Student: A tyrosine on the first helix of this target, a DUF86 domain-containing protein, sits among hydrophobic and charged side chains, facing a helical minibinder.

The target sequence is: MSRDDAYLLDLLLMAKDAHEFTKNQTRESFLSDRKGQYAVIRCLEVIGEVSKRLSPETIRRFSSIEWSSMARMRDMLIHSYGKVDLDEIWDTVKEDIPHLIATLEPCIDEFERQ

The starting binder is: SQEKEDRFQLMVAKNLLAQAREAIAKGNKRQAKRIHRISLRVKEDYPDPSSRAVLAEVIEFLEENQ

In silico complex, binder last:
Amino acid sequence: MSRDDAYLLDLLLMAKDAHEFTKNQTRESFLSDRKGQYAVIRCLEVIGEVSKRLSPETIRRFSSIEWSSMARMRDMLIHSYGKVDLDEIWDTVKEDIPHLIATLEPCIDEFERQ
Amino acid sequence: SQEKEDRFQLMVAKNLLAQAREAIAKGNKRQAKRIHRISLRVKEDYPDPSSRAVLAEVIEFLEENQ
């Protein structure tokens, strides 16, 4: 679906922002950085919302990505605001976001050739 | 609902516009080309006039700023 191409690009760019916003931080500095926390939370919310809206064909194409885990993170952020687990957010950004970027970045250029 | 889908698509289009402006400001030509090509590809698939208008703005901005 060509609609998914823009969704995937937005998701990739949000993932790259989340990485960029945290690459020079420690867990401790992130936990003290309210502005950075809000920026990263917004990135994860968009990533999770896109994950819920991708076609089955796109999900199968990128089956190494844990799309349901990203969607569950967004649901947690929406329903648990004010009691958000910042350690889990940090872990998501450091442990899961790099795979998302590595998987999608090379493939985005191929969408353009169709 | 269609209204929720339209709002999400508009948000995506606005995010692409912001990213296009940032890419040009930072001289990130690869990113600018990527956003331009994807915007062109999807513009006809977005049914909401507001989203199409924002995607048109993305395209016009990038074509003017190469």

How do they meet?

Tutor: The binder's first helix lies across that tyrosine, the target's Tyr7, while its second runs past the target's Ala6 and Leu9 toward the acidic end of the chain. All structures and outcomes here come from computation, with no experimental test. Each design is compared with the baseline, the best one so far.

Student: What does R41M do? The binder's Arg41, in helix 2, forms a salt bridge with the target's Asp5, rests on Phe111 and hydrogen-bonds to its backbone.

Tutor: Predicted affinity falls sharply, and no reliable pose emerges. Methionine is long but uncharged, so losing the pairing with Asp5 is a likely cause.

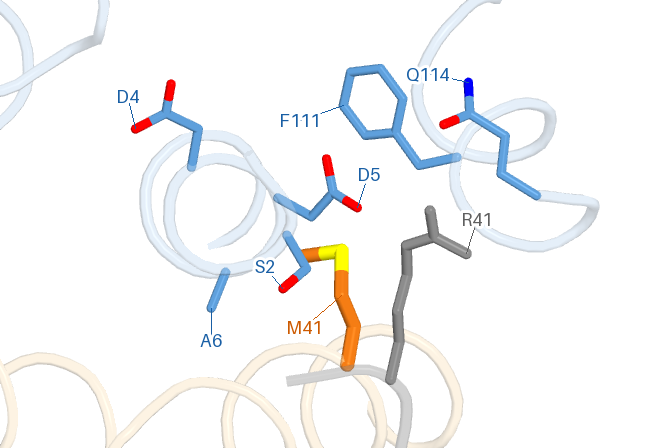
R41M laid onto the baseline pose near Asp5 and Phe111, with the old side chain gray, the new one orange and target residues blue. The close-ups each come from a single predicted structure, whose polar contacts are dashed; the text follows the consensus of the predictions, so the two can differ.

Student: And R30Q+R37T+V42K, all in helix 2? Arg30 pairs with the target's Asp109, Arg37 with Glu112, and Val42 nestles against Ser2 and Ala6.

Tutor: This design is predicted to bind much more weakly and cannot be placed with confidence. It removes salt-bridging groups and puts a long, charged residue in a close contact, but these effects cannot be separated.

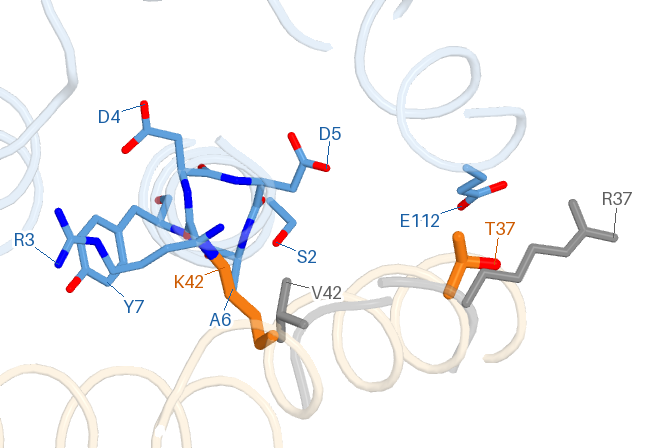
R37T+V42K laid onto the baseline pose near the target's Ser2, Ala6 and Glu112.

Student: What about V42T alone, at that contact with Ser2 and Ala6?

Tutor: The modelled interaction gets far weaker, again without a dependable pose. Threonine has roughly valine's shape but trades a methyl for a hydroxyl, which suggests this spot tolerates polarity poorly.

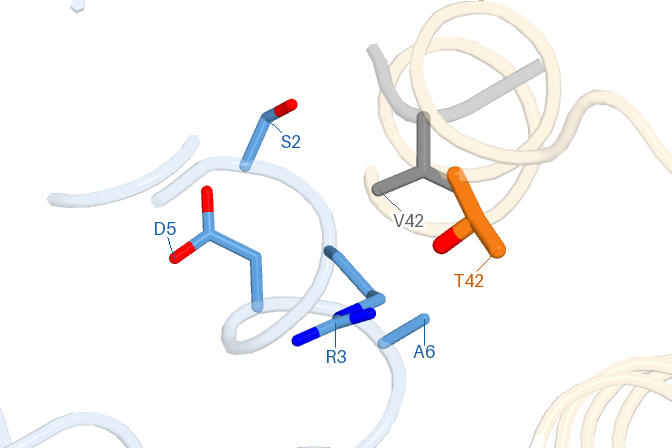
V42T laid onto the baseline pose beside the target's Ser2 and Ala6.

Student: Next is R34I, in helix 2. Arg34 lies on the target's Leu9 and Ile108 and pairs with Glu105 and Asp109, close to Lys16.

Tutor: That is expected to enhance affinity, and it becomes the baseline. Ile34 keeps the contacts with Leu9 and Ile108, and the binder's Gln31 now reaches Leu13. Nonpolar packing and relief from Lys16's positive charge apparently outweigh the lost salt bridges.

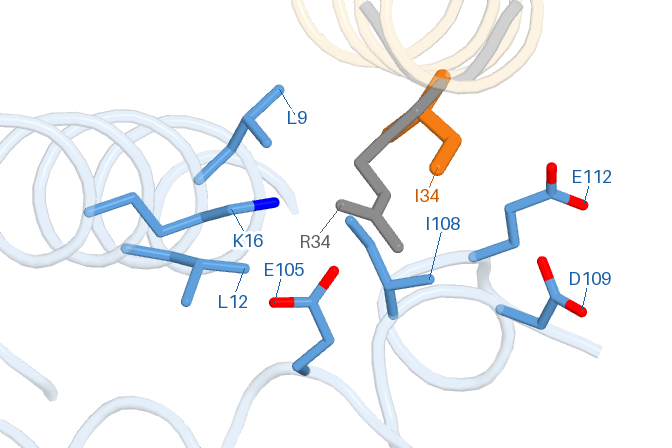
R34I among the target's Leu9, Lys16, Glu105, Ile108 and Asp109.

Student: Then Q31K, changing that helix 2 glutamine against the target's Leu13?

Tutor: The design is predicted to bind more tightly, so Lys31 is carried forward with Ile34. It also leans on Leu13 and finds no new partner, leaving the gain unexplained by the contacts.

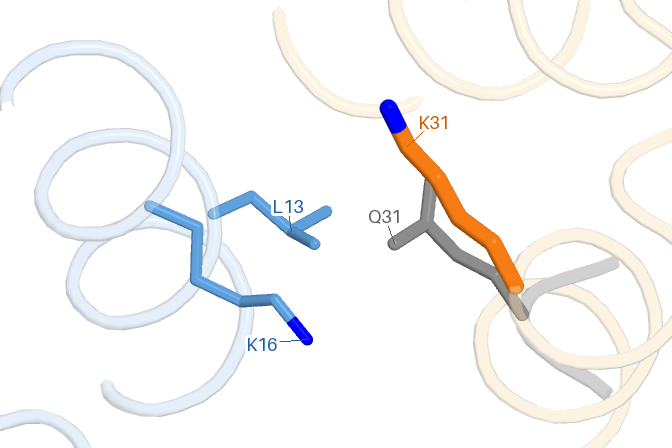
Q31K near the target's Leu13 and Lys16.

Student: Ile35, a turn along the helix, also touches the target's Leu13. How does I35F fare?

Tutor: Predicted affinity drops steeply. Phe35 reaches both Leu9 and Leu13, but the binder's Asn15 loses its packing against Asp10 and Met14, and Leu16 leaves Leu9. The bulky ring may wedge helix 1 away from the target.

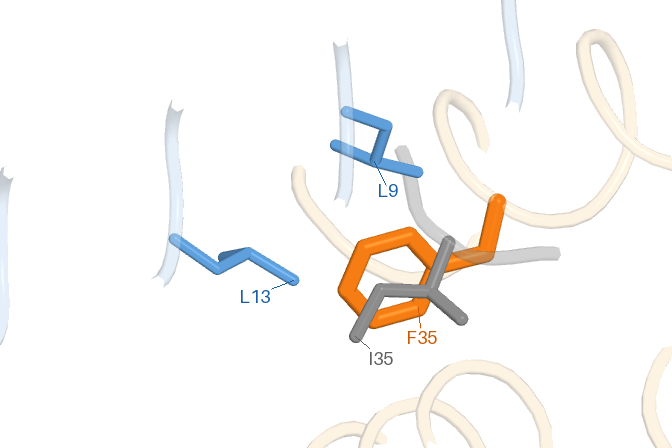
I35F beside the target's Leu9 and Leu13.

Student: What about F8Y? Phe8, in helix 1, sits among the target's Tyr7, Glu49, Val50 and Arg53.

Tutor: It is predicted to be strongly deleterious. Tyr8 hydrogen-bonds to Glu49 and still touches Arg53, but loses Tyr7 and Val50. Accommodating the hydroxyl probably draws the ring off its hydrophobic seat.

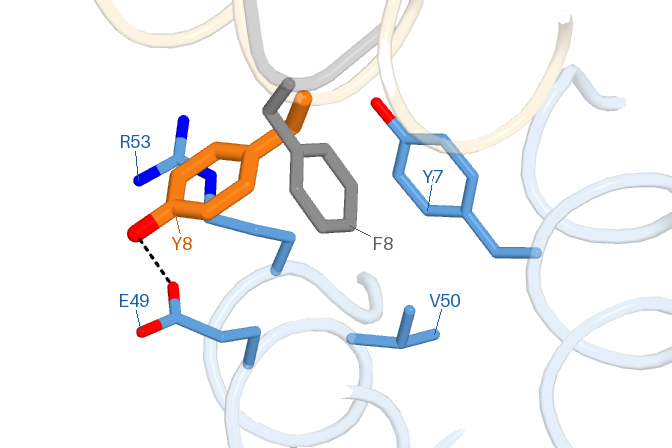
F8Y with the target's Tyr7, Glu49, Val50 and Arg53.

Student: And D45R? Asp45, at the end of helix 2, hydrogen-bonds to the target's Ser2.

Tutor: The modelled interaction gets weaker. Arg45 instead lies against Met1 and bonds to its backbone, while the binder's Val42 loses Ser2. Hydrogen bonds appear elsewhere, but a short acid seems better suited to the start of this target helix, near the positive Arg3.

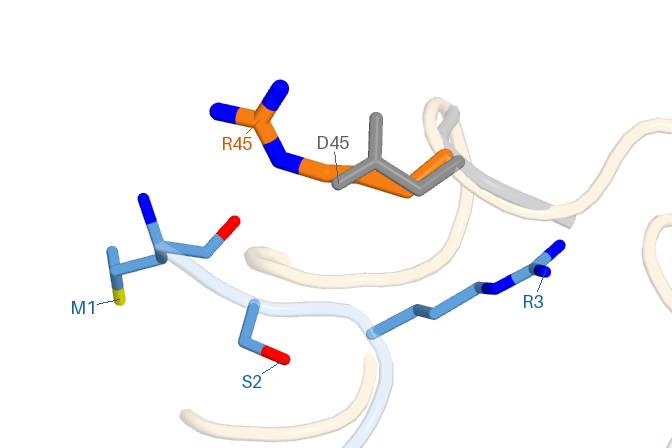
D45R near the target's Met1, Ser2 and Arg3.

Student: Consider E22A+K31Q+I35L. Glu22, in helix 1, is near the target's like-charged Asp17, while Lys31 and Ile35 touch Leu13.

Tutor: Together they are predicted to be neutral, and the baseline stays. Ala22 has no lasting contact, Gln31 keeps Leu13, and Leu35 touches both Leu9 and Leu13. Removing a repulsion might offset giving up Lys31, but no substitution is isolated here.

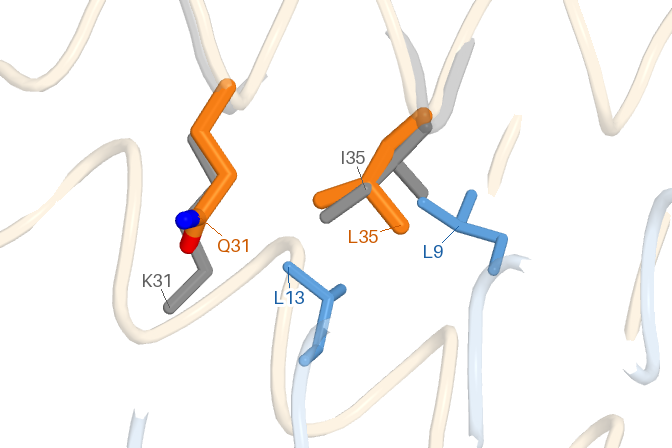
K31Q+I35L beside the target's Leu9 and Leu13.

Student: What happens with S51T? Ser51, in helix 3, has no persistent contact with the target.

Tutor: Predicted affinity is essentially unchanged, so Ser51 stays. Thr51 also remains clear of the target, which probably explains the indifference.

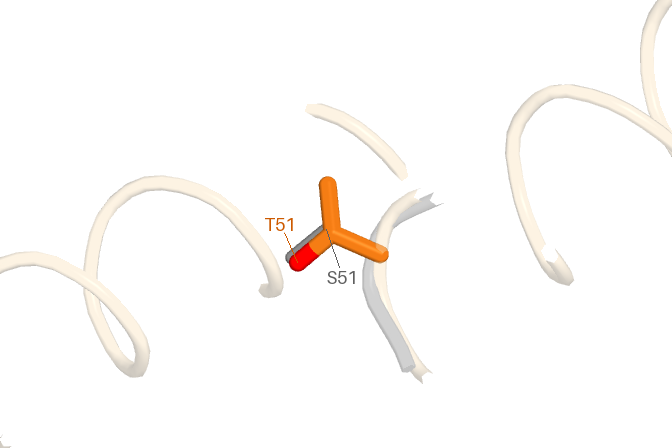
S51T, with no target residue close enough to be drawn.

Student: How about V42A, replacing the valine against the target's Ser2 and Ala6?

Tutor: It is expected to reduce affinity. Ala42 only grazes Ala6. Taken with the threonine result, this suggests the position needs both nonpolar character and enough bulk to fill the gap.

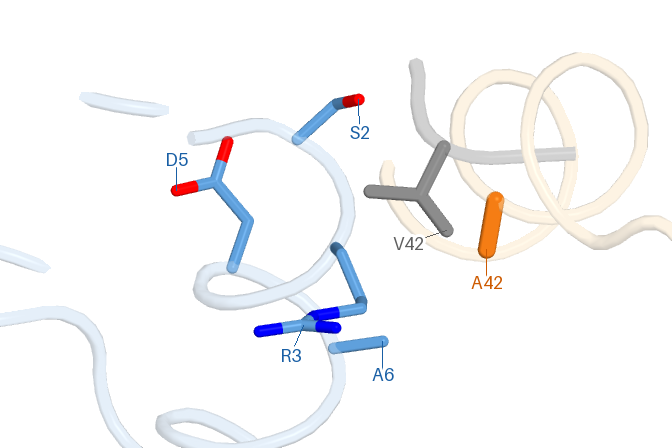
V42A near the target's Ser2 and Ala6.

Student: And R30K? In this baseline, Arg30 pairs with the target's Glu105 and Asp109, with Lys16 nearby.

Tutor: The modelled interaction is about as strong as before, and the baseline holds. Lys30 scarcely reaches either acid, so those salt bridges may contribute little, or a nearby positive charge may suffice.

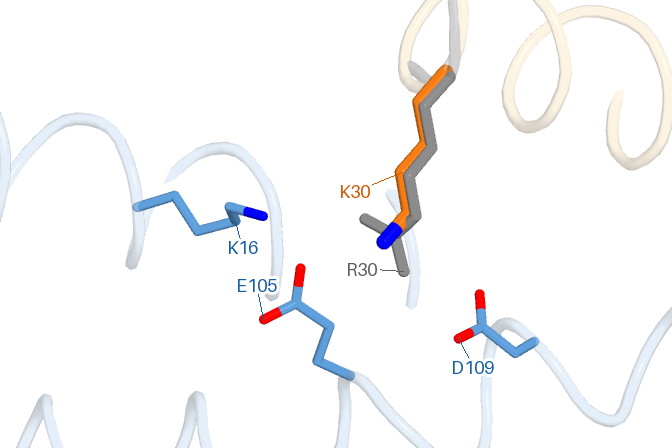
R30K near the target's Lys16, Glu105 and Asp109.

Student: What does R41K do to the arginine that engages the target's Asp5 and Phe111?

Tutor: The substitution is predicted to be neutral and is not kept. Lys41 retains the salt bridge with Asp5 but loses Phe111. Set beside methionine, that points to positive charge as the important feature.

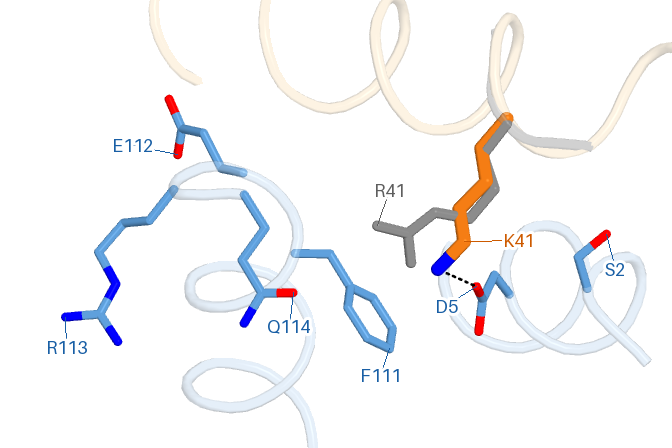
R41K near the target's Asp5 and Phe111.

Student: Now F8Y+Q9P+R41Y. Phe8 touches the target's Tyr7, Glu49, Val50 and Arg53, neighbouring Gln9 rests on Tyr7, and Arg41 holds Asp5 and Phe111.

Tutor: This design is predicted to bind far more weakly, in a shifted pose. Tyr8 moves toward Glu45, Arg74 and Ile78, Pro9 brushes Glu49 and Arg53, and Tyr41 lands on Met1 and Ser2. The binder's Val12 loses Ala6 and Tyr7. F8Y is already unfavorable alone in the predictions; proline may also distort helix 1, and tyrosine lacks the charge for Asp5.

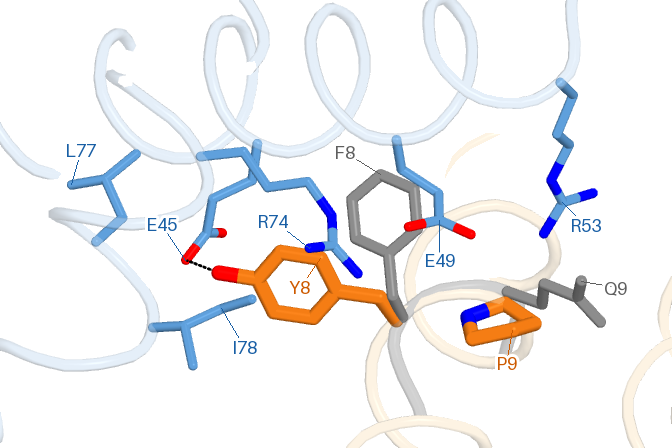
F8Y+Q9P near the target's Glu45, Glu49, Arg53, Arg74 and Ile78, with the old binder laid onto the new pose.

Student: What about I38A? Ile38, in helix 2, fits against the target's Asp5, Ala6, Leu9 and Phe111.

Tutor: A large fall in affinity is predicted. Ala38 retains only Phe111, probably leaving a hollow in the middle of the interface.

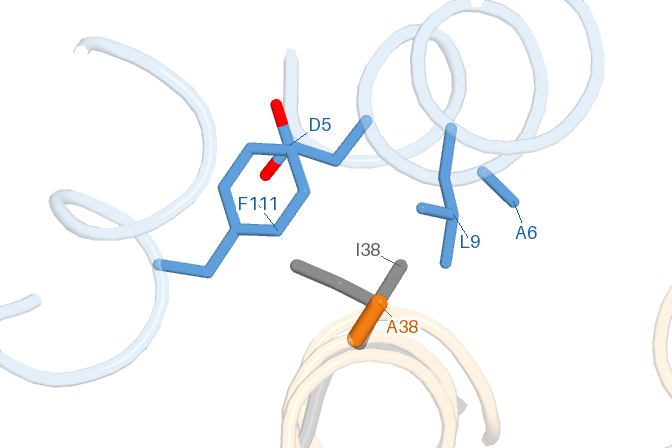
I38A among the target's Asp5, Ala6, Leu9 and Phe111.

Student: And Q19Y+R37L+Y46F? Gln19, in helix 1, touches the target's Leu13 and hydrogen-bonds to Asp17. Arg37 now just skims Ile108 and Asp109, and Tyr46, in a loop, lies on Arg3, Ala6 and Tyr7.

Tutor: Predicted affinity rises, making this the baseline. Tyr19 spreads over Leu13, Met14 and Asp17, hydrogen-bonding to Asp17 and to the backbone of Leu13 and Met14. Leu37 rests against Glu112, Phe46 keeps its predecessor's partners, and the binder's Arg30 swaps Glu105 for Glu112. Broader coverage by Tyr19 could help, but the credit belongs to the combination.

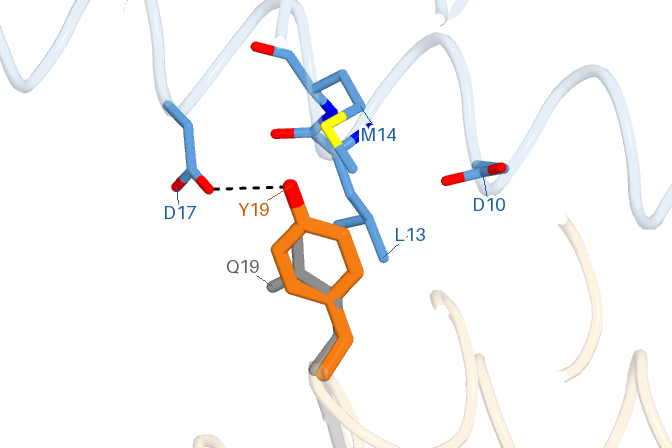
Q19Y beside the target's Asp10, Leu13, Met14 and Asp17.

Student: Which design is best overall?

Tutor: That one, carrying Q19Y+Q31K+R34I+R37L+Y46F. It is predicted to bind much more tightly than the starting binder, with a confidently modelled interface.

Its sequence is: SQEKEDRFQLMVAKNLLAYAREAIAKGNKRKAKIIHLISLRVKEDFPDPSSRAVLAEVIEFLEENQ

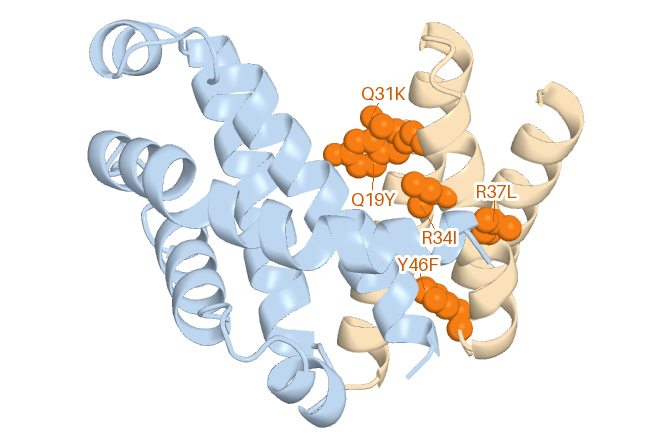
The whole final complex, with the target pale blue, the binder pale orange and side chains that differ from the start as orange spheres.

Student: So what does this target want from a binder?

Tutor: The predictions favor closely fitted nonpolar side chains along its first helix: the binder's Phe8 against Tyr7 and Val50, Ile38 and Val42 around Ala6, Ile34 on Leu9, and an aliphatic residue at position 35 by Leu13. Around these, they favor arginine or lysine at binder position 41 for the target's Asp5, aspartate at 45 for Ser2, and lysine at 31. Tyr19, Leu37 and Phe46 are supported as a set, while positions 30 and 51 accept conservative substitutions.

They argue against adding a hydroxyl at binder position 8 or 42, shrinking 38 or 42, placing phenylalanine at 35 or arginine at 45, and removing the charge at 41. Here an added hydrogen bond or salt bridge seems worth less than well-fitted packing.